# Shaping a helical minibinder for a DUF4166 domain

A tryptophan stands out on a helical stretch of our target, a DUF4166 domain-containing protein from Alteribacter. Around it lies a broad site that takes in other aromatic side chains, several strand residues and a loop containing prolines. The binder has 79 residues and lays two helices across this surface.

Target sequence: MTGIYKRALGDDFYRLHPELGKKFGVQQRGLYRAVGKGHLEISGGKRWQWPFWKLGAKDHLFFPERGERVPFSIVTEAGCDKEGVDRVTWKRRFYFDGVTRAFDAVMYFDPPSGMIIDDLGKSGRVTSSLRLEAEEDGSLTIRSGRTWLNVGRWKLPVPAIFSPQVVVKERYDDEHQAFYVNVKVGSRLFGNLITYEGFAYTAYEGDY

Starting binder sequence: MDEEEFEKFNEFTKGSLDKFKKEFKKDQKEMEKKMKKLEKKDGFSEEEEEELFEKSLLFLDKLFKEIRKLYKEFLKKNQ

Computed backbone of the complex, before any changes:
Amino acid sequence: MTGIYKRALGDDFYRLHPELGKKFGVQQRGLYRAVGKGHLEISGGKRWQWPFWKLGAKDHLFFPERGERVPFSIVTEAGCDKEGVDRVTWKRRFYFDGVTRAFDAVMYFDPPSGMIIDDLGKSGRVTSSLRLEAEEDGSLTIRSGRTWLNVGRWKLPVPAIFSPQVVVKERYDDEHQAFYVNVKVGSRLFGNLITYEGFAYTAYEGDY
Amino acid sequence: MDEEEFEKFNEFTKGSLDKFKKEFKKDQKEMEKKMKKLEKKDGFSEEEEEELFEKSLLFLDKLFKEIRKLYKEFLKKNQ
């Protein structure tokens, strides 16, 4: 079984640091789950954006809280749907004082485009395409492309000026024996909305 | 929708969305001014929070309806 990230990256998948290849290849080795835990620096955006952050938080997209050394977990779970289409679920939890926030996604490979499709949030209202790149240093960069709003029967393309722009950079740090992740979310209209980064210490569940 | 079709849609919507961009920038400036005033008062009342949230929802609803209208028009021209 070829994992969705291997399908998107092709042979470039093998340029990834071995630990990144393991995490993004959980489907290939009978691994069902990766659980990362750590602390994040969460920053970015401006106070006037708070109504949009609160709206996003209700749908498990992004949120108003910021902070240093925020405890978090990230669960990556491989599976497939009823039609047998391989899917990877990402469930992120951010543990602030007094509130737990979520950022959820379901990913699958789209053969016509050669990209990953990212169904964001809990309501299924936001879909984005993702382009993956394995860097020369063995790190992974993920960039959002096109975004659609799904409301009722409509799958509405979001014009570029309003489209979220997401850049994820992830590397494995051999000294810390952990992944380092940097996520930046913004748009041309809003500017930066949220940035988070930090180490994730990851364990796997599956056949060994 | 492929990348070529998406770019055509972006160009098709450009003029109409410039109006919404200008309206948004005006609302952004008003929101920033109000936030500065409220920060000097050490926060919002619940009424002030709800009013700001409702204004943001109304803007998004207007934007969504305009995008939907433009997409319907785009589909008619490019069937």

All structures and outcomes here come from computer prediction, not from measurement. Each mutant carries substitutions in the binder and is compared with the template, the best design so far.

## Phe24Ala/Tyr71Leu

Phe24, in the binder's first helix, rests against target Trp48, Leu189 and Phe190. Tyr71, in the second, lies on target Trp154, Leu156 and Pro157. What happens when both rings go?

Predicted binding is weaker. Leu71 keeps the same partners, while Ala24 only grazes Leu189. Lost packing at 24 is a plausible cause, though the substitutions are not tested separately.

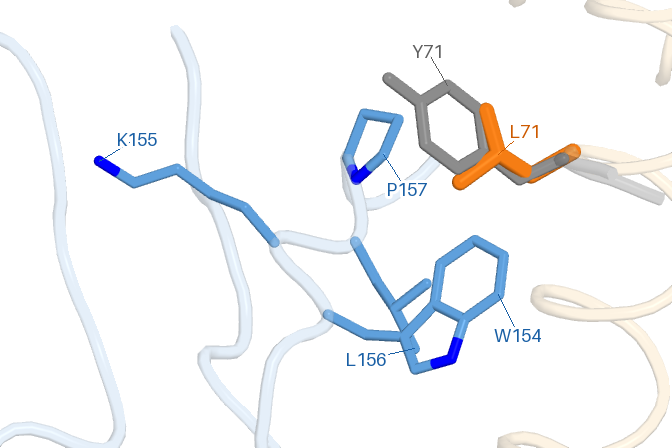
Tyr71Leu beside target Trp154, Leu156 and Pro157, with the old side chain gray, the new one orange and target residues blue. Here and below, any dashes link polar atoms that lie close in one sampled model; the discussion ignores those that don't recur across predictions.

## Glu32Leu/Glu49Asp

Glu32 in the first helix touches target Trp48, and Glu49 in the second touches target Trp50. How do a hydrophobic replacement and a shorter acid fare?

The mutant ranks lower. Both tryptophan contacts persist, and salt bridges appear from Asp49 to target Lys54 and from binder Glu39 to target Arg47. These contacts do not explain the decline.

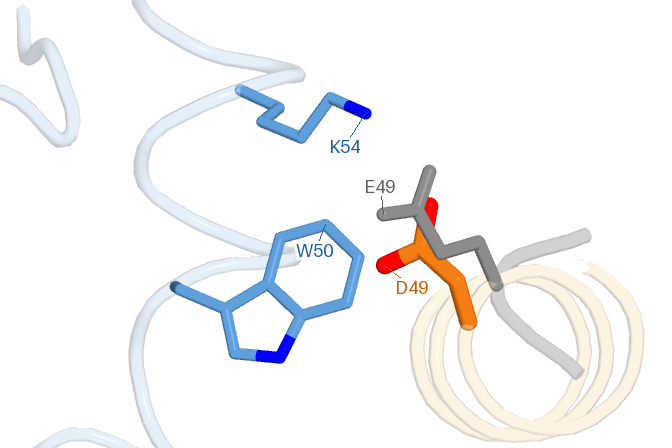
Glu49Asp with target Trp50 and Lys54.

## Phe6Met/Leu63Ala

Early in the first helix, Phe6 lies against target Arg146 and Pro157, while Leu63 in the second meets target Phe162. Can methionine and alanine do these jobs?

Predicted affinity decreases. Met6 keeps both partners and reaches target Trp148, and Ala63 still touches Phe162. A flexible chain and a lone methyl may fill these spaces less well, but either could be responsible.

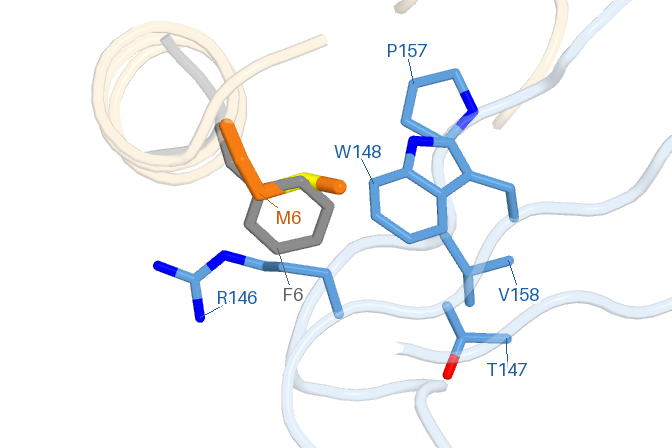
Phe6Met among target Arg146, Trp148 and Pro157.

## Phe6Lys

Does lysine alone suit Phe6's place against target Arg146 and Pro157?

This mutant scores far below the template, and no reliable bound arrangement emerges. Removing the ring while putting a positive charge beside an arginine is probably costly on both counts.

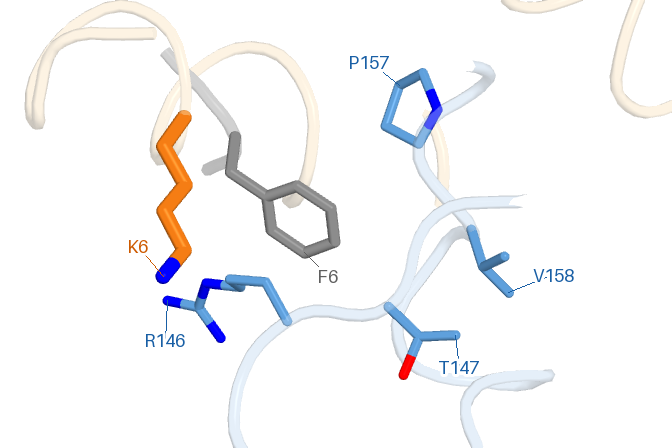
Phe6Lys laid onto the earlier design's pose, near target Arg146 and Pro157.

## Leu52Asn/Phe64Lys

In the second helix, Leu52 brushes target Pro51, and Phe64 covers target Val151 and Leu156. What if both become polar?

Predicted binding is about the same, and the template stays. Asn52 remains marginal, and Lys64 only skims the ring's former partners. That hydrophobic contact appears to be dispensable.

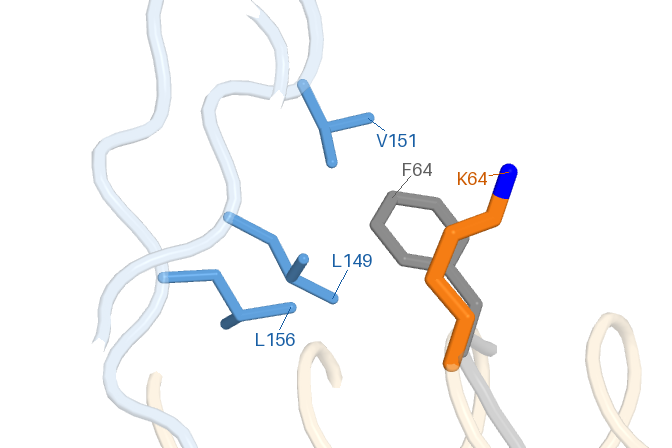
Phe64Lys near target Leu149, Val151 and Leu156.

## Phe9Ala/Leu17Thr

Along the first helix, Phe9 sits on target Pro157 and Pro159, and Leu17 on target Pro159 and Phe162. Will smaller side chains serve?

Predicted affinity decreases sharply, and the binder cannot be placed with confidence. The pair probably strips too much hydrophobic cover from the proline loop, although their separate shares are unknown.

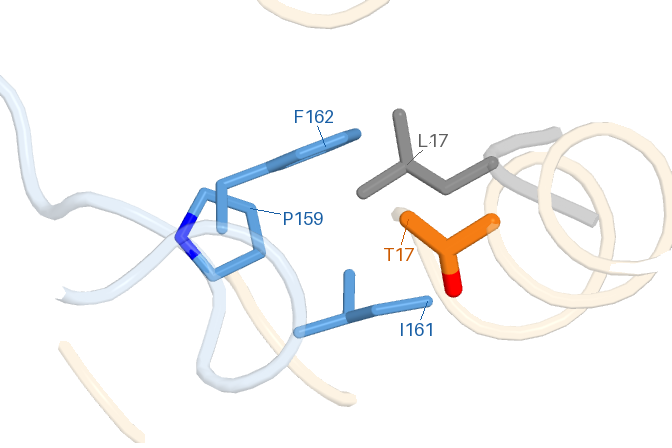
Leu17Thr near target Pro159, Ile161 and Phe162.

## Phe6Asn

How does a neutral amide compare with Phe6's ring on target Arg146 and Pro157?

It ranks lower. Asn6 holds on to Arg146 but loses Pro157, suggesting that it is too small to span them.

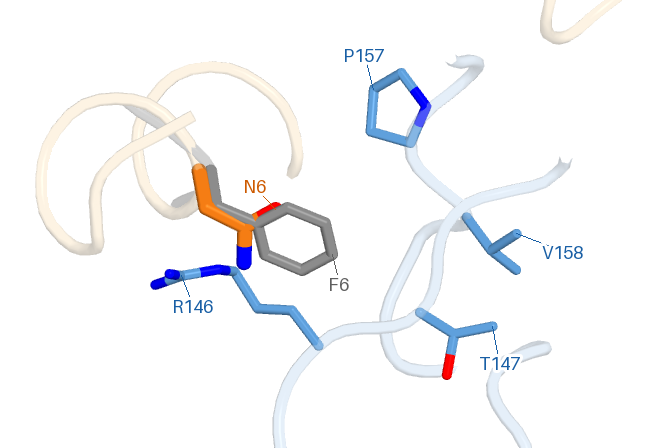
Phe6Asn with target Arg146 and Pro157.

## Asn10Leu

Asn10, in the first helix, hydrogen-bonds to the backbone of target Ala160. What does a leucine of similar size do here?

Predicted binding is much weaker, with no dependable pose. Leucine's side chain cannot form hydrogen bonds, so it likely leaves that backbone group without a partner.

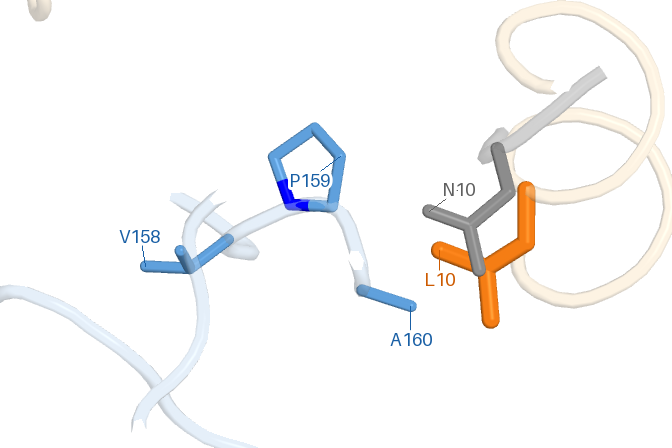
Asn10Leu beside target Val158, Pro159 and Ala160.

## Glu32Asn

Glu32 leans on target Trp48. Does it matter if it becomes shorter and uncharged?

The mutant scores level with the template and is not adopted. Asn32 still touches Trp48, so the charge seems unnecessary.

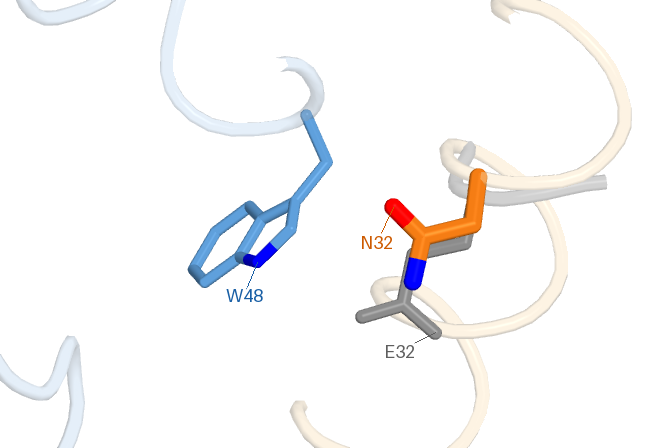
Glu32Asn against target Trp48.

## Phe6Val

Valine is hydrophobic, like the Phe6 that contacts target Arg146 and Pro157. How does the exchange turn out?

The mutant ranks far lower, and its placement is uncertain. Hydrophobicity alone seems insufficient: valine lacks the ring's reach, and its branching is also unfavorable in helices.

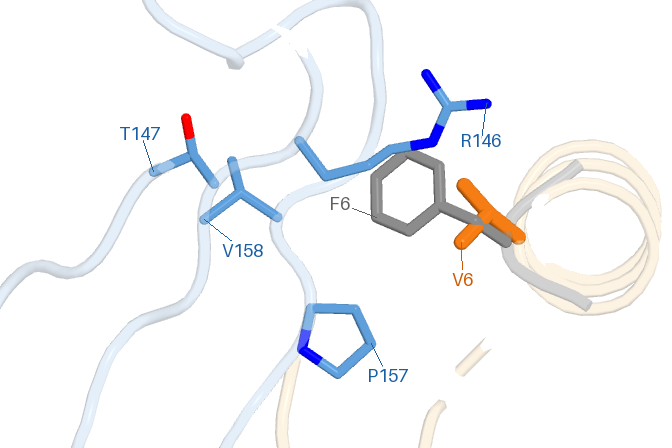
Phe6Val near target Arg146 and Pro157.

## Phe6Tyr

What if Phe6's ring, against target Arg146 and Pro157, gains a hydroxyl?

Predicted affinity increases, and this mutant becomes the template. Tyr6 keeps both contacts and hydrogen-bonds to the backbone of target Val158. Unlike the other replacements, it preserves the flat ring, and the added polar anchor probably accounts for the gain.

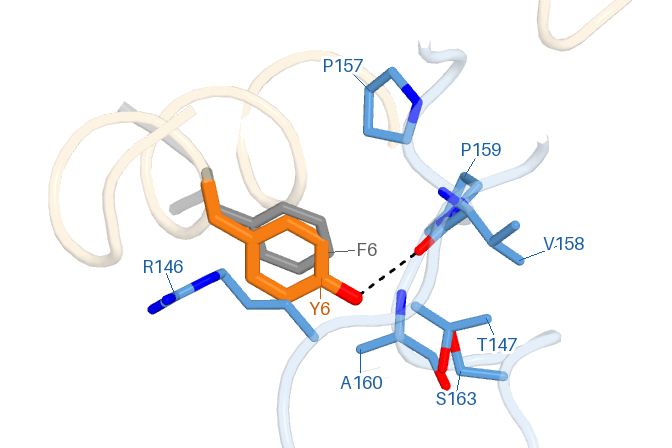
Phe6Tyr with target Arg146, Pro157 and Val158.

## Asp2Ser/Phe64Glu

Asp2, in the binder's N-terminal loop, hardly reaches target Arg146. Phe64 now covers target Leu149, Val151 and Leu156. What follows from removing one acid and introducing another?

Predicted binding is essentially unchanged, so the template stands. Ser2 stays peripheral, and Glu64 retains only Val151. Mutants with either charge at 64 have now held their ground, suggesting a tolerant position.

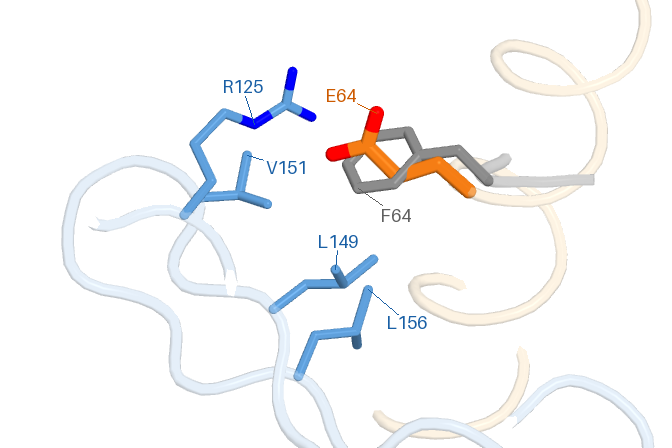
Phe64Glu near target Leu149, Val151 and Leu156.

## Asp2Trp

Suppose Asp2, with its glancing contact to target Arg146, becomes a bulky tryptophan. Which way does the ranking move?

The mutant scores below the template. Trp2 finds target Trp148, while binder Ile67 loses target Leu156. The cause is unclear, but a new aromatic contact evidently guarantees nothing.

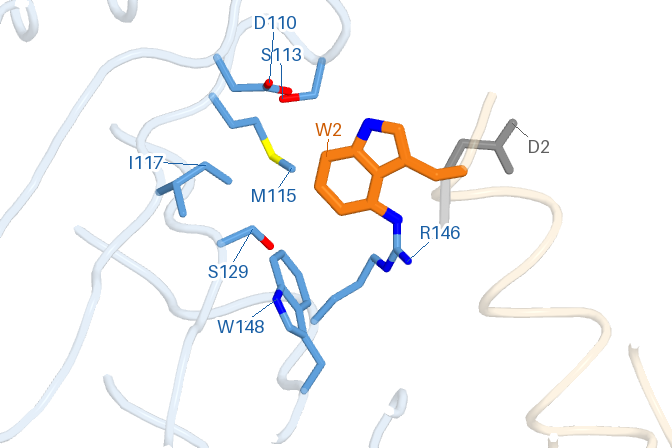
Asp2Trp near target Arg146 and Trp148.

## Leu17Tyr/Glu39Asp

Leu17 rests on target Pro159 and Phe162, and Glu39, late in the first helix, forms a salt bridge with target Arg47. How do a larger side chain and a shorter acid work together?

Predicted binding is stronger, and both substitutions enter the template. Tyr17 shifts to target Ile161, binder Phe20 and Phe24 pick up target Phe162, and Asp39 keeps the salt bridge. Repacking around Phe162 may help, but neither substitution can be credited alone.

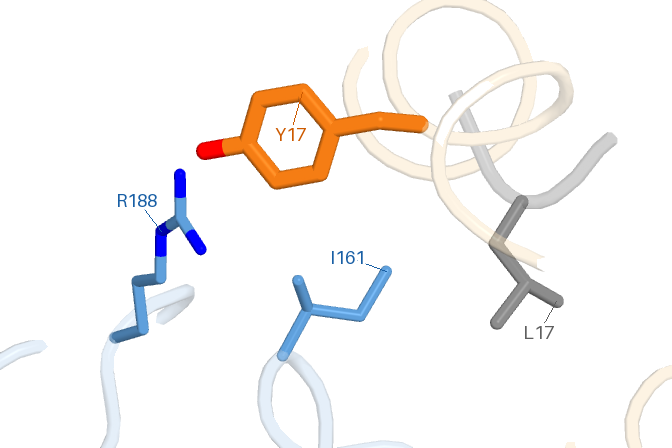
Leu17Tyr near target Ile161 and Arg188, with the old binder laid onto the new pose.

## Phe44Met

Phe44, in the loop between the binder's helices, contacts target Trp50. Can methionine take its place?

The two designs rank about equally, and Phe44 stays. Met44 still meets Trp50, and despite some contacts lost elsewhere, a flexible hydrophobic chain appears adequate.

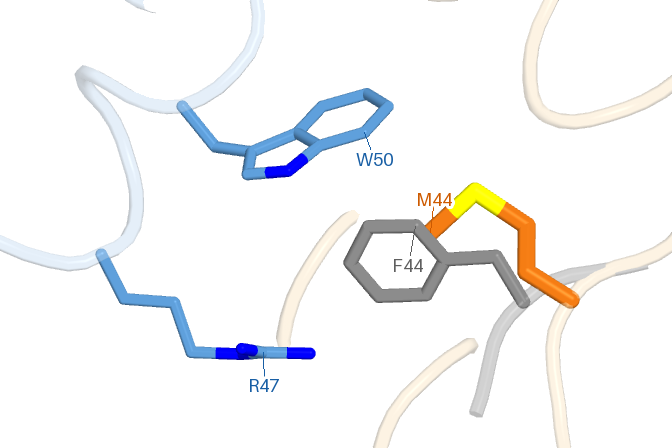
Phe44Met beside target Arg47 and Trp50.

## Asn10Thr

Asn10 touches target Ala160 and hydrogen-bonds to its backbone. What does threonine make of this spot?

The mutant scores above the template and replaces it. Thr10 keeps the bond and adds packing on target Ile161. Binder Tyr6 trades target Pro157 for Pro159 and Ala160, bonding to the Ala160 backbone too. Threonine probably suits because it offers nonpolar surface along with the polar group that leucine lacks.

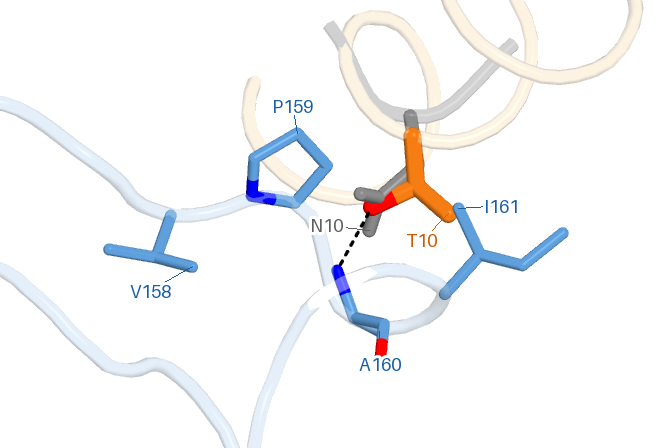
Asn10Thr with target Pro159, Ala160 and Ile161.

## Leu63Ile

Leu63 now contacts target Phe162 and Leu189. How does its isomer compare?

Predicted affinity decreases. Ile63 makes only faint contact with either residue. Branching nearer the backbone likely spoils the fit, and the earlier mutant containing Ala63 is also consistent with a need for leucine's shape.

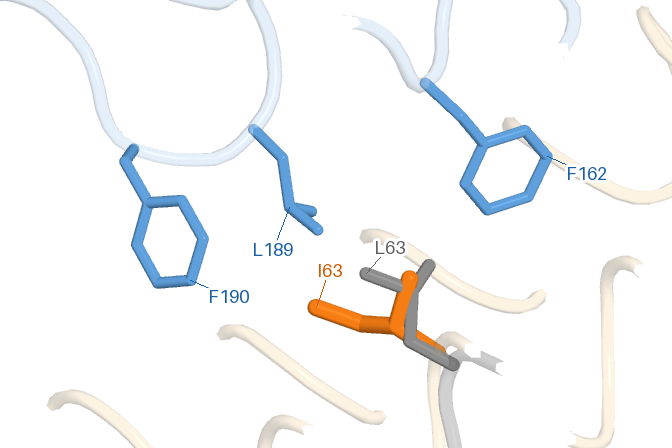
Leu63Ile near target Phe162, Leu189 and Phe190.

## Glu3Pro/Glu7Asp

At the start of the first helix, Glu3 forms salt bridges with target Arg131 and Arg146, while Glu7 has no lasting target partner. What do proline and aspartate bring?

The mutant ranks far lower. Pro3 scarcely meets Arg146, and although Asp7 bridges to that arginine, binder Tyr6 loses target Pro159 and its bond to Ala160. Lost charge pairing and a shifted helix tip may both contribute.

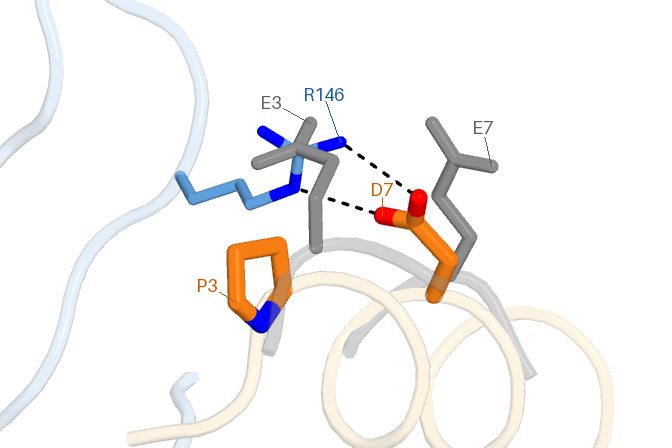
Glu3Pro/Glu7Asp near target Arg146, with the old binder laid onto the new pose.

## The resulting design

The best design carries Phe6Tyr/Asn10Thr/Leu17Tyr/Glu39Asp. It ranks far above the starting binder, and its interface is predicted with confidence.

Final binder sequence: MDEEEYEKFTEFTKGSYDKFKKEFKKDQKEMEKKMKKLDKKDGFSEEEEEELFEKSLLFLDKLFKEIRKLYKEFLKKNQ

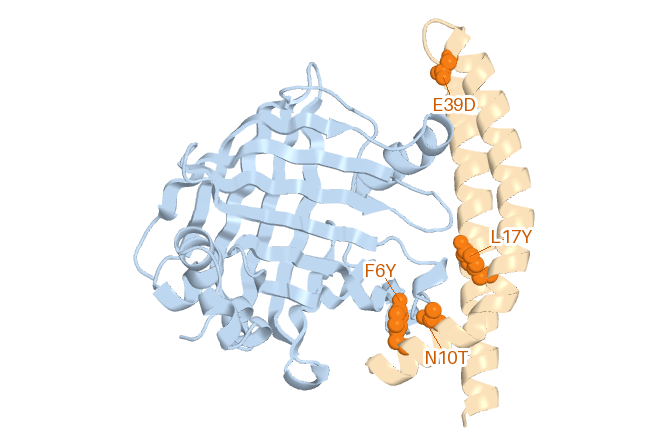
The whole final complex, with the target pale blue, the binder pale orange and side chains that differ from the start as orange spheres.

## What this target wants

The predictions favor a binder that combines packing with backbone hydrogen bonds along the target's Pro157 to Phe162 stretch. The clearest preferences are tyrosine at binder position 6, which ends up bonding to the backbones of target Thr147, Val158 and Ala160, and a small hydrogen-bonding residue at 10, best filled by threonine among those tried. Leucine is favored at 63, against target Phe162 and Leu189.

Evidence from paired substitutions, which is less direct, supports large hydrophobic or aromatic side chains at binder positions 9, 17 and 24, and an acid at 3 facing target Arg131 and Arg146. An acid at 39 pairs with target Arg47. Binder positions 32, 44, 52 and 64 appear to allow some latitude.

The predictions argue against nonaromatic residues at 6, leucine at 10, isoleucine at 63 and tryptophan at 2, and against shrinking 9 and 17 together. They favor preserving the fit around the target's proline loop over collecting extra contacts at the edges.